Designing a minibinder for a Pseudoalteromonas phosphopantetheine attachment site

The target is a phosphopantetheine attachment site from Pseudoalteromonas, possibly one domain of a larger protein.

Target sequence: MFIDNLRKYIVDSYLDGQSDMLSNDTQLLALNIVDSASIFDLVDFIKEQTGVIVSMMEINPINFSSINEVNALVCRLQEKGA

Starting binder sequence: SPTITYNKDGTVTLTYRVGGNVMVFTILPPYIEEDEDEEEKKKKRLKYKKRVERRTKAFLRAVKLFEALQ

A model of the two together, with the target as the first chain:
Amino acid sequence: MFIDNLRKYIVDSYLDGQSDMLSNDTQLLALNIVDSASIFDLVDFIKEQTGVIVSMMEINPINFSSINEVNALVCRLQEKGA
Amino acid sequence: SPTITYNKDGTVTLTYRVGGNVMVFTILPPYIEEDEDEEEKKKKRLKYKKRVERRTKAFLRAVKLFEALQ
């Protein structure tokens, strides 16, 4: 599942393997787990994992605020030939 | 118009101006403790340099795709 791969990516990339700290609702930007430019790493990850291309207009603190929000963005973009 | 700024404090700012809006993204340097050995400091600096390269390239790719869709 994409959301499981996303969770593992964040744990490995930003939390040094410490998965106990992370839930799908954890506020990634507000807690400084990721910096704002890390969003571009996530955009590349999304493209690699799903083939979905995230437009600059979708790149905002809301869509990337948590694992759930990133997964929801991907699902929306997949649904209609995104 | 995308801009990449290498600031004196070690941060890197990615700026994109479009349609009267300004999008700003920041890459943060690692924390380096003075009492770390020199090899660990060098590894941290190298990792940061690579992180900057990766994120600036991803930023420019995203801008290029967006402008192609304009």

Every structure and outcome here comes from computation, and no affinity has been measured.

1. Is complex formation with the target predicted to be favoured or disfavoured by T26V? Neither; it is about the same as for the starting binder. Thr26, on the binder's third strand, uses its backbone to hydrogen bond with the target's Ser36 and with the backbone of the target's Ala37. Val26 keeps the first bond and loses the second. Valine has much the same branched shape as threonine but no hydroxyl, so the hydroxyl seems to matter little here. The starting binder remains the template, meaning the best design so far, on which the next swap is made and against which it is judged.

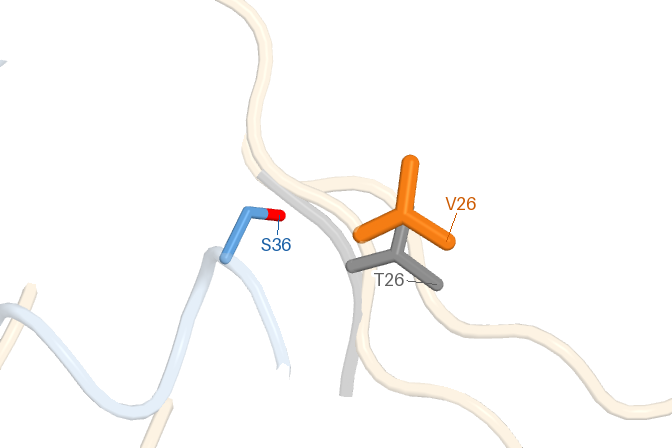
The T26V swap beside the target's Ser36, with the old side chain in gray, the new one in orange and target residues in blue. Each close-up shows one of several predicted models, with close polar atoms joined by dashes; the text goes by what most predictions agree on, which may be fewer bonds.

2. Would you expect R55Q to help this binder engage the target? Yes, it should help a great deal. Arg55, on the binder's helix, forms salt bridges with the target's Asp35 and Asp41, hydrogen bonds to Ser38, and lies against Ala37, Ser38 and Asp41. The shorter, neutral Gln55 gives up both salt bridges, but it hydrogen bonds to Ser38 and Asp41 and still rests on Ala37 and Asp41. Meanwhile the binder's Arg51, one helical turn away, picks up a salt bridge with Asp35. The gain may come from this division of labour, with glutamine fitting the polar site while a neighbouring arginine supplies the charge. This design becomes the template.

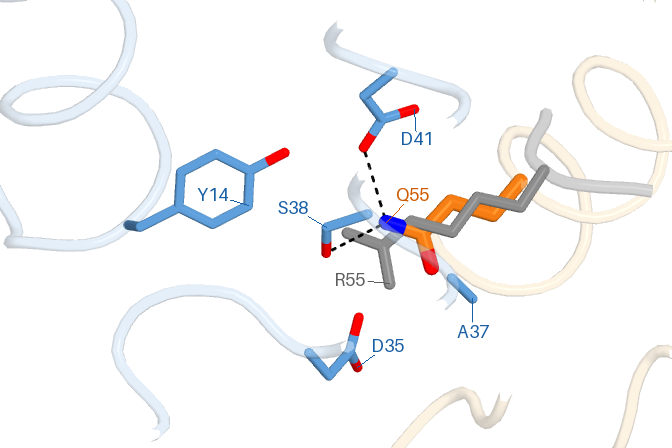
The R55Q swap with the target's Tyr14, Asp35, Ala37, Ser38 and Asp41.

3. How should T26V, now made alongside Gln55, rank against the template in predicted binding? About level with it. As before, the binder's Val26 retains the backbone hydrogen bond to the target's Ser36 and drops the one to Ala37. The same result in two backgrounds suggests that this strand position accepts either of these small, branched side chains. The template keeps Thr26.

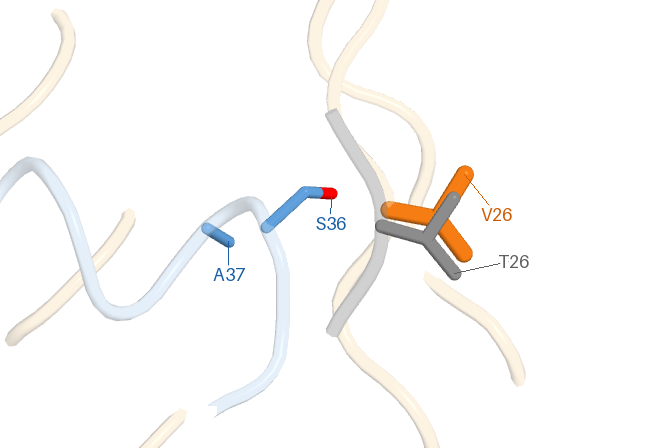
The T26V swap with the target's Ser36 and Ala37.

4. What does L28N do to predicted affinity for the target? It raises it. Leu28, in the binder loop after the third strand, makes a backbone hydrogen bond to the target's Asp35 and also leans against that residue. Asn28 keeps the hydrogen bond without the packing. A greasy leucine is a poor neighbour for a charged carboxylate, so a smaller, polar side chain plausibly suits the spot better, although no new contact appears to confirm this. Asn28 joins Gln55 in the template.

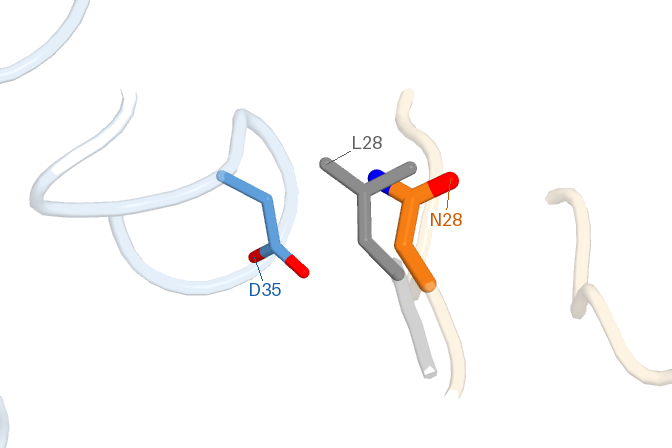
The L28N swap next to the target's Asp35.

5. Does the prediction favour or disfavour complex formation after F59I? It strongly disfavours it. Phe59, on the binder's helix, sits against the target's Phe40, a ring that the binder's Leu14, Phe25 and Ala58 also touch. With Ile59, the binder has no reliably predicted position on the target, so new contacts cannot be read off. Isoleucine is hydrophobic too, which suggests that the reach and flat face of the phenyl ring are what count. Phe59 stays.

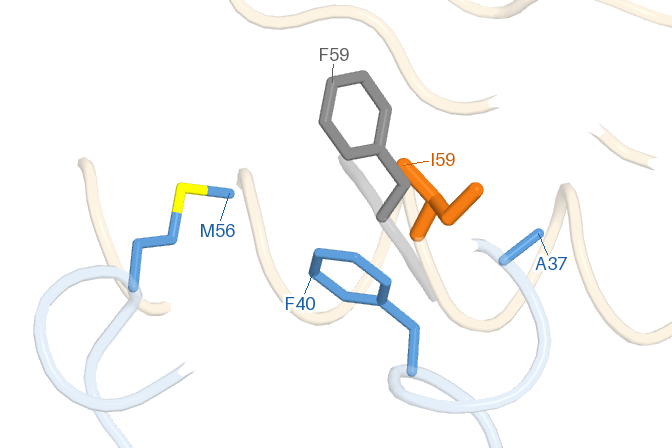
The F59I swap with the target's Ala37, Phe40 and Met56.

6. Would you expect Q55W to help the binder engage the target? No, it should hinder engagement severely. The binder's Gln55 fits against the target's Ala37 and Asp41 and hydrogen bonds to Ser38 and Asp41. With tryptophan there, the modelled arrangement of the two proteins becomes uncertain. A rigid indole is probably too bulky for this site and cannot reproduce the bonding of an amide. Of arginine, glutamine and tryptophan, the smallest side chain fares best, and the template retains it.

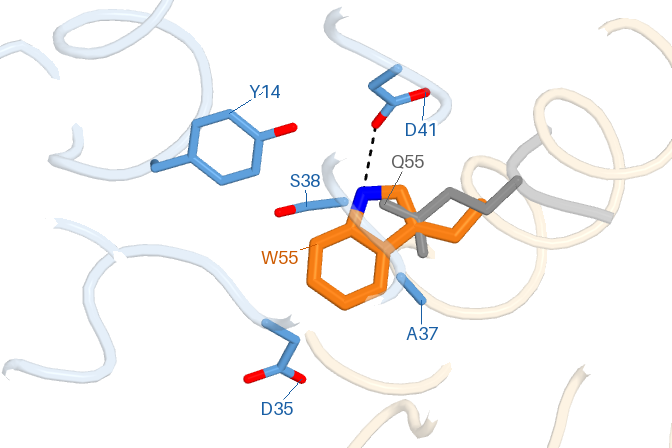
The Q55W swap with the target's Tyr14, Asp35, Ala37, Ser38 and Asp41.

7. Where should the R51F design rank against the template in predicted binding? Far below it. Arg51, on the binder's helix, has formed the salt bridge with the target's Asp35 since Arg55 was replaced. Phenylalanine has no charge to offer, and the prediction yields no trustworthy complex. The likely cost is twofold, as Asp35 loses its positive partner and a nonpolar ring is brought toward an acidic surface. Arg51 is kept.

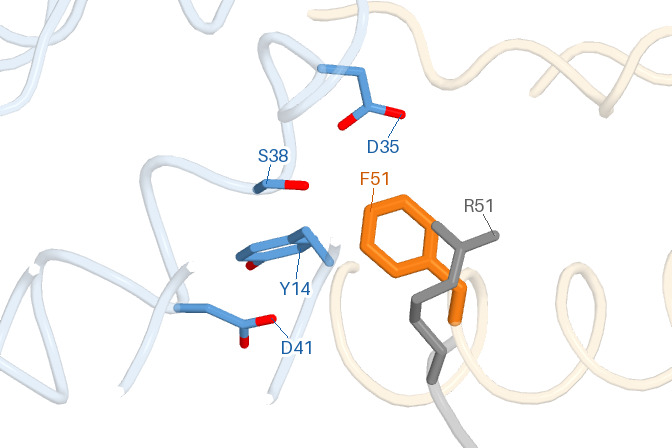
The R51F swap with the target's Tyr14, Asp35, Ser38 and Asp41.

8. What effect does F66L have on predicted affinity? It lowers it. Phe66, near the end of the binder's helix, covers the target's Met56 and Met57. Leu66 reaches only Met56. Methionine side chains nestle well against aromatic rings, and the smaller leucine apparently cannot span both, even though it keeps the position hydrophobic. The template is unchanged.

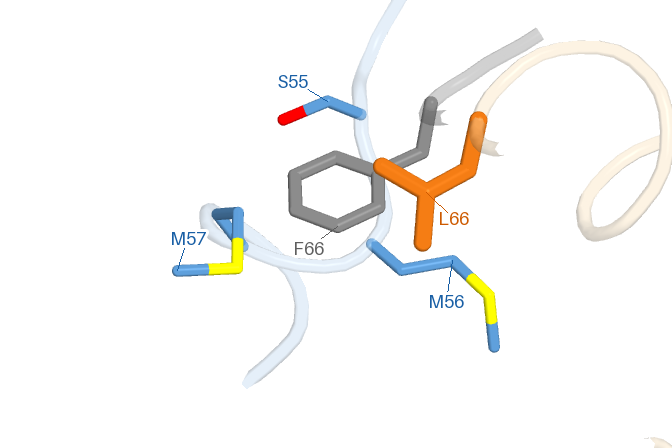
The F66L swap with the target's Ser55, Met56 and Met57.

9. Is complex formation predicted to be favoured or disfavoured by V24T? Favoured. Position 24 lies on the binder's third strand, and neither valine nor threonine makes a lasting contact with the target there, so the contacts do not explain the gain. Its neighbours in the binder, Met23 and Phe25, both touch the target, and side chains along a strand alternate between faces. Threonine may simply offer a more water-friendly group on the opposite face while still suiting a strand, but that is conjecture. Thr24 is carried into the template with Asn28 and Gln55.

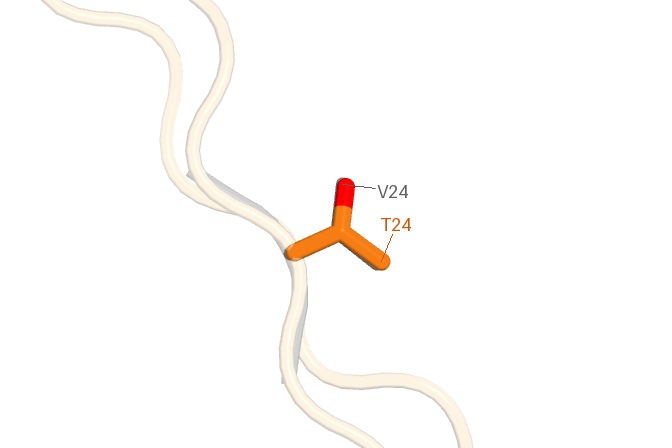
The V24T swap, with no target residue near enough to be drawn.

10. Would you expect F66W to help the binder engage the target? No, it should hinder engagement. Where the binder's Phe66 lies across the target's Met56 and Met57, Trp66 touches Ser55, Met56 and Ile59 and hydrogen bonds to the backbone of Val54. Nearby contacts shift as well: the binder's Val18 meets the target's Met56 and the binder's Met23 meets the target's Ile59, while the binder's Val63 leaves Met56. A longer set of contacts is thus no guarantee of a better design. Like leucine, tryptophan misses Met57, and its larger ring may also disturb the fit around Met56. Phe66 stays.

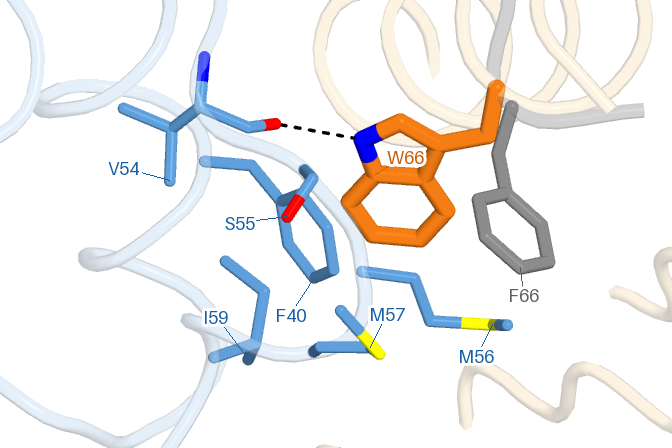
The F66W swap with the target's Phe40, Val54, Ser55, Met56, Met57 and Ile59.

11. How should the E39D design rank against the template in predicted binding? Roughly level with it. Position 39 sits early in the binder's helix, away from the interface, and neither glutamate nor aspartate has a steady partner on the target. The swap shortens the side chain by one carbon and preserves its negative charge, so the target probably sees little difference. The template keeps Glu39.

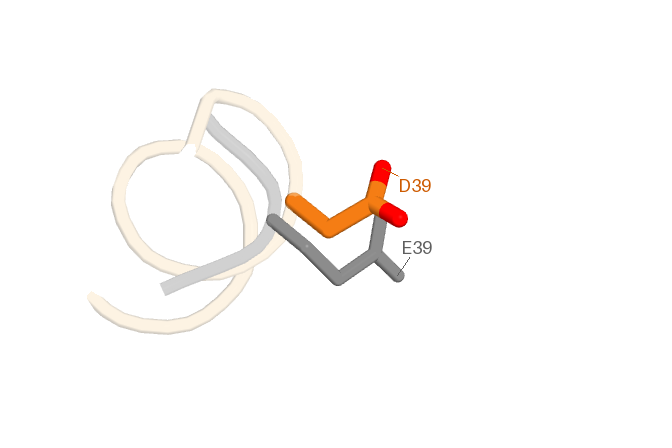
The E39D swap, which has no target residue within drawing distance.

12. What does T11S do to predicted affinity? It leaves it essentially unchanged. Thr11, on the binder's second strand, makes no consistent contact with the target, and neither does Ser11, which keeps the hydroxyl and sheds a methyl group. Elsewhere, a salt bridge appears between the binder's Lys47 and the target's Asp16. It brings no evident benefit, perhaps because water competes well for charged groups at the edge of an interface. The swap is not carried forward.

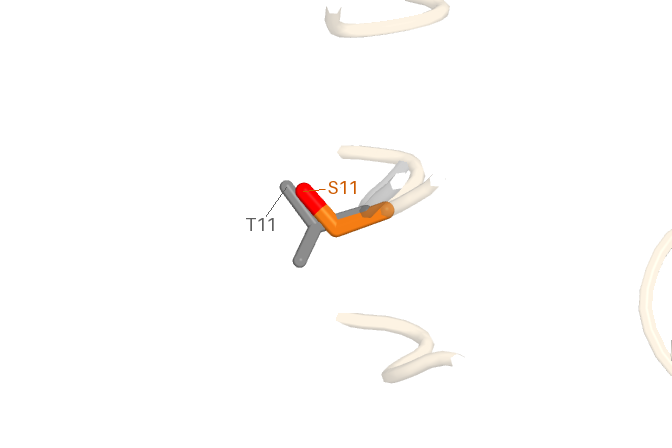
The T11S swap, with no target residue close enough to show.

13. Does the prediction favour or disfavour complex formation after A58T? It heavily disfavours it. Ala58, on the binder's helix, presses against the target's Phe40, and Thr58 touches the same ring, so the contacts alone do not account for the drop. One reasonable inference is that there is room for little more than a methyl group. Threonine adds a branch and a hydroxyl next to a nonpolar ring, and it is also less comfortable in a helix than alanine. Ala58 remains.

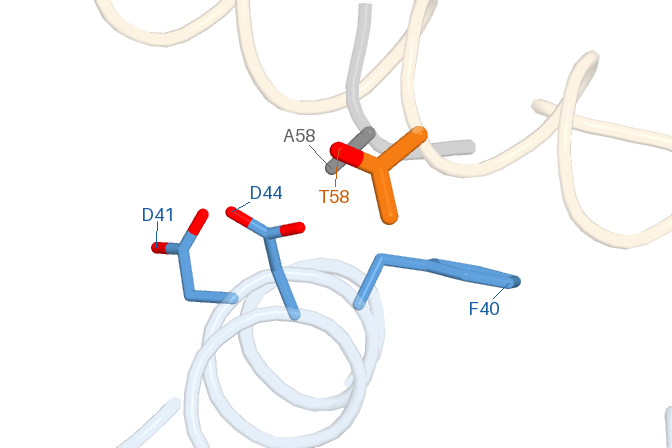
The A58T swap with the target's Phe40, Asp41 and Asp44.

14. Would you expect F66N to help the binder engage the target? No, it should weaken engagement. The binder's Phe66 contacts both Met56 and Met57 of the target, whereas the small, polar Asn66 contacts only Met56. The salt bridge between the binder's Lys47 and the target's Asp16 turns up again without making good the loss. Leucine, tryptophan and asparagine differ widely in size and polarity, yet all lose Met57 and all fall short, which points to coverage of both methionines as the advantage of phenylalanine. The template stands.

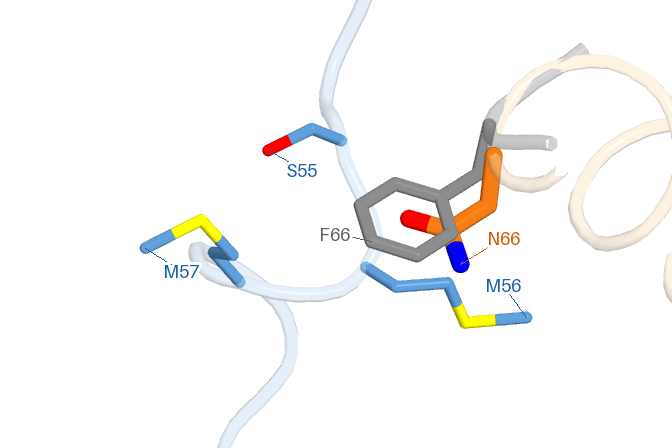
The F66N swap with the target's Ser55, Met56 and Met57.

15. Where should the F25I design rank against the template in predicted binding? Far below it. Phe25, on the binder's third strand, tucks in among the target's Ser36, Ala37, Phe40 and Ile59. With Ile25, the binder can no longer be placed on the target with confidence. Isoleucine suits strands and is hydrophobic, so the likelier problem is shape: a shorter, branched side chain would leave empty some of the space that the ring fills. Phe25 is retained.

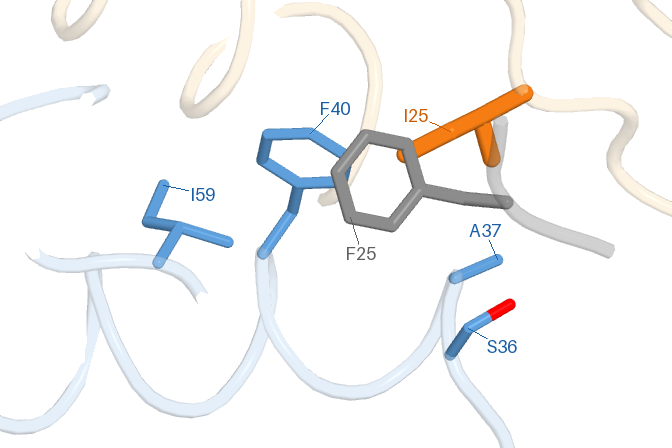
The F25I swap with the target's Ser36, Ala37, Phe40 and Ile59.

16. What effect does L14Y have on predicted affinity? It lowers it sharply. Leu14, on the binder's second strand, is one of the nonpolar residues surrounding the target's Phe40. The Tyr14 design gives no dependable model of the complex. Tyrosine is longer, more rigid and tipped with a hydroxyl, so it may crowd this cluster, bury a polar group without a partner, or upset the binder's own fold. The template keeps Leu14.

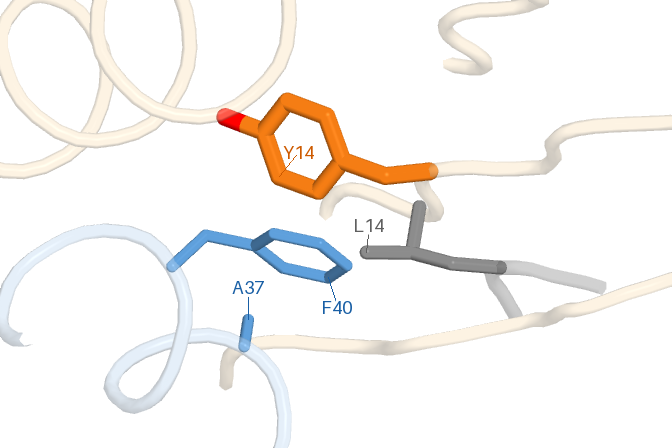
The L14Y swap with the target's Ala37 and Phe40.

17. Is complex formation predicted to be favoured or disfavoured by F59I, now that the template carries Thr24? Strongly disfavoured. The binder's Phe59 still rests on the target's Phe40 in the template, and replacing it with isoleucine again leaves the binding geometry unresolved. The repeat supports the inference that this helix position needs the shape of the ring as well as its hydrophobicity. Phe59 stays.

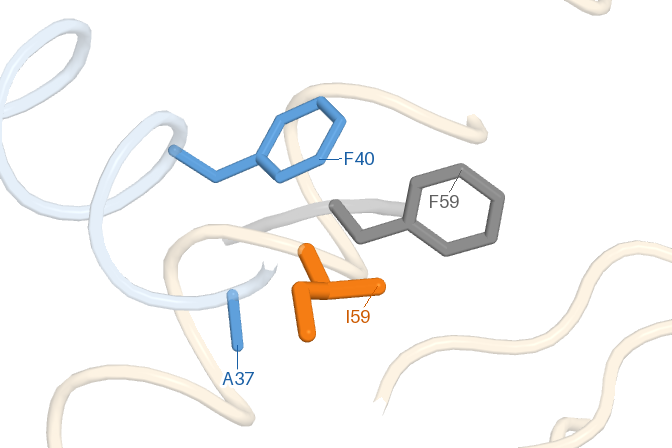
The F59I swap with the target's Ala37 and Phe40.

The best design overall is the one from step 9, which combines V24T, L28N and R55Q. Its predicted binding ranks far above that of the starting binder, and its interface is modelled with confidence.

Final binder sequence: SPTITYNKDGTVTLTYRVGGNVMTFTINPPYIEEDEDEEEKKKKRLKYKKRVERQTKAFLRAVKLFEALQ

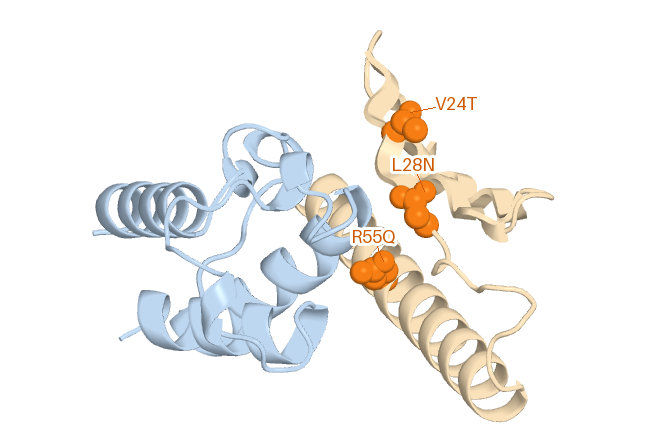
The whole final complex, with the target in pale blue, the binder in pale orange and the side chains that differ from the start as orange spheres.

For this target, the predictions favour a closely fitted nonpolar surface around its Phe40. The binder supplies this with phenyl rings at 25 and 59, leucine at 14, and small alanines at 58 and 62. The target's Met56 is covered by the binder's Tyr16, Met23, Val63 and Phe66, with Phe66 also reaching Met57. Size appears to matter in both directions: the predictions go against isoleucine at 25 or 59, tyrosine at 14, threonine at 58, and leucine, tryptophan or asparagine at 66.

Along the target's acidic surface, the predictions favour well-placed polar groups. The binder's Arg51, Arg54 and Arg61 pair with the target's Asp35, Asp41 and Asp44 respectively, though only Arg51 is tested by a swap. At binder position 55, a neutral glutamine bonding to the target's Ser38 and Asp41 does better than another arginine, and aromatic replacements at 51 and 55 are best avoided. The binder's backbone at 26 and 28 adds hydrogen bonds to the target's Asp35, Ser36 and Ala37, with asparagine preferred to leucine at 28. Away from direct contact, the predictions prefer threonine to valine at binder position 24, while the conservative swaps at 11 and 39 make little difference.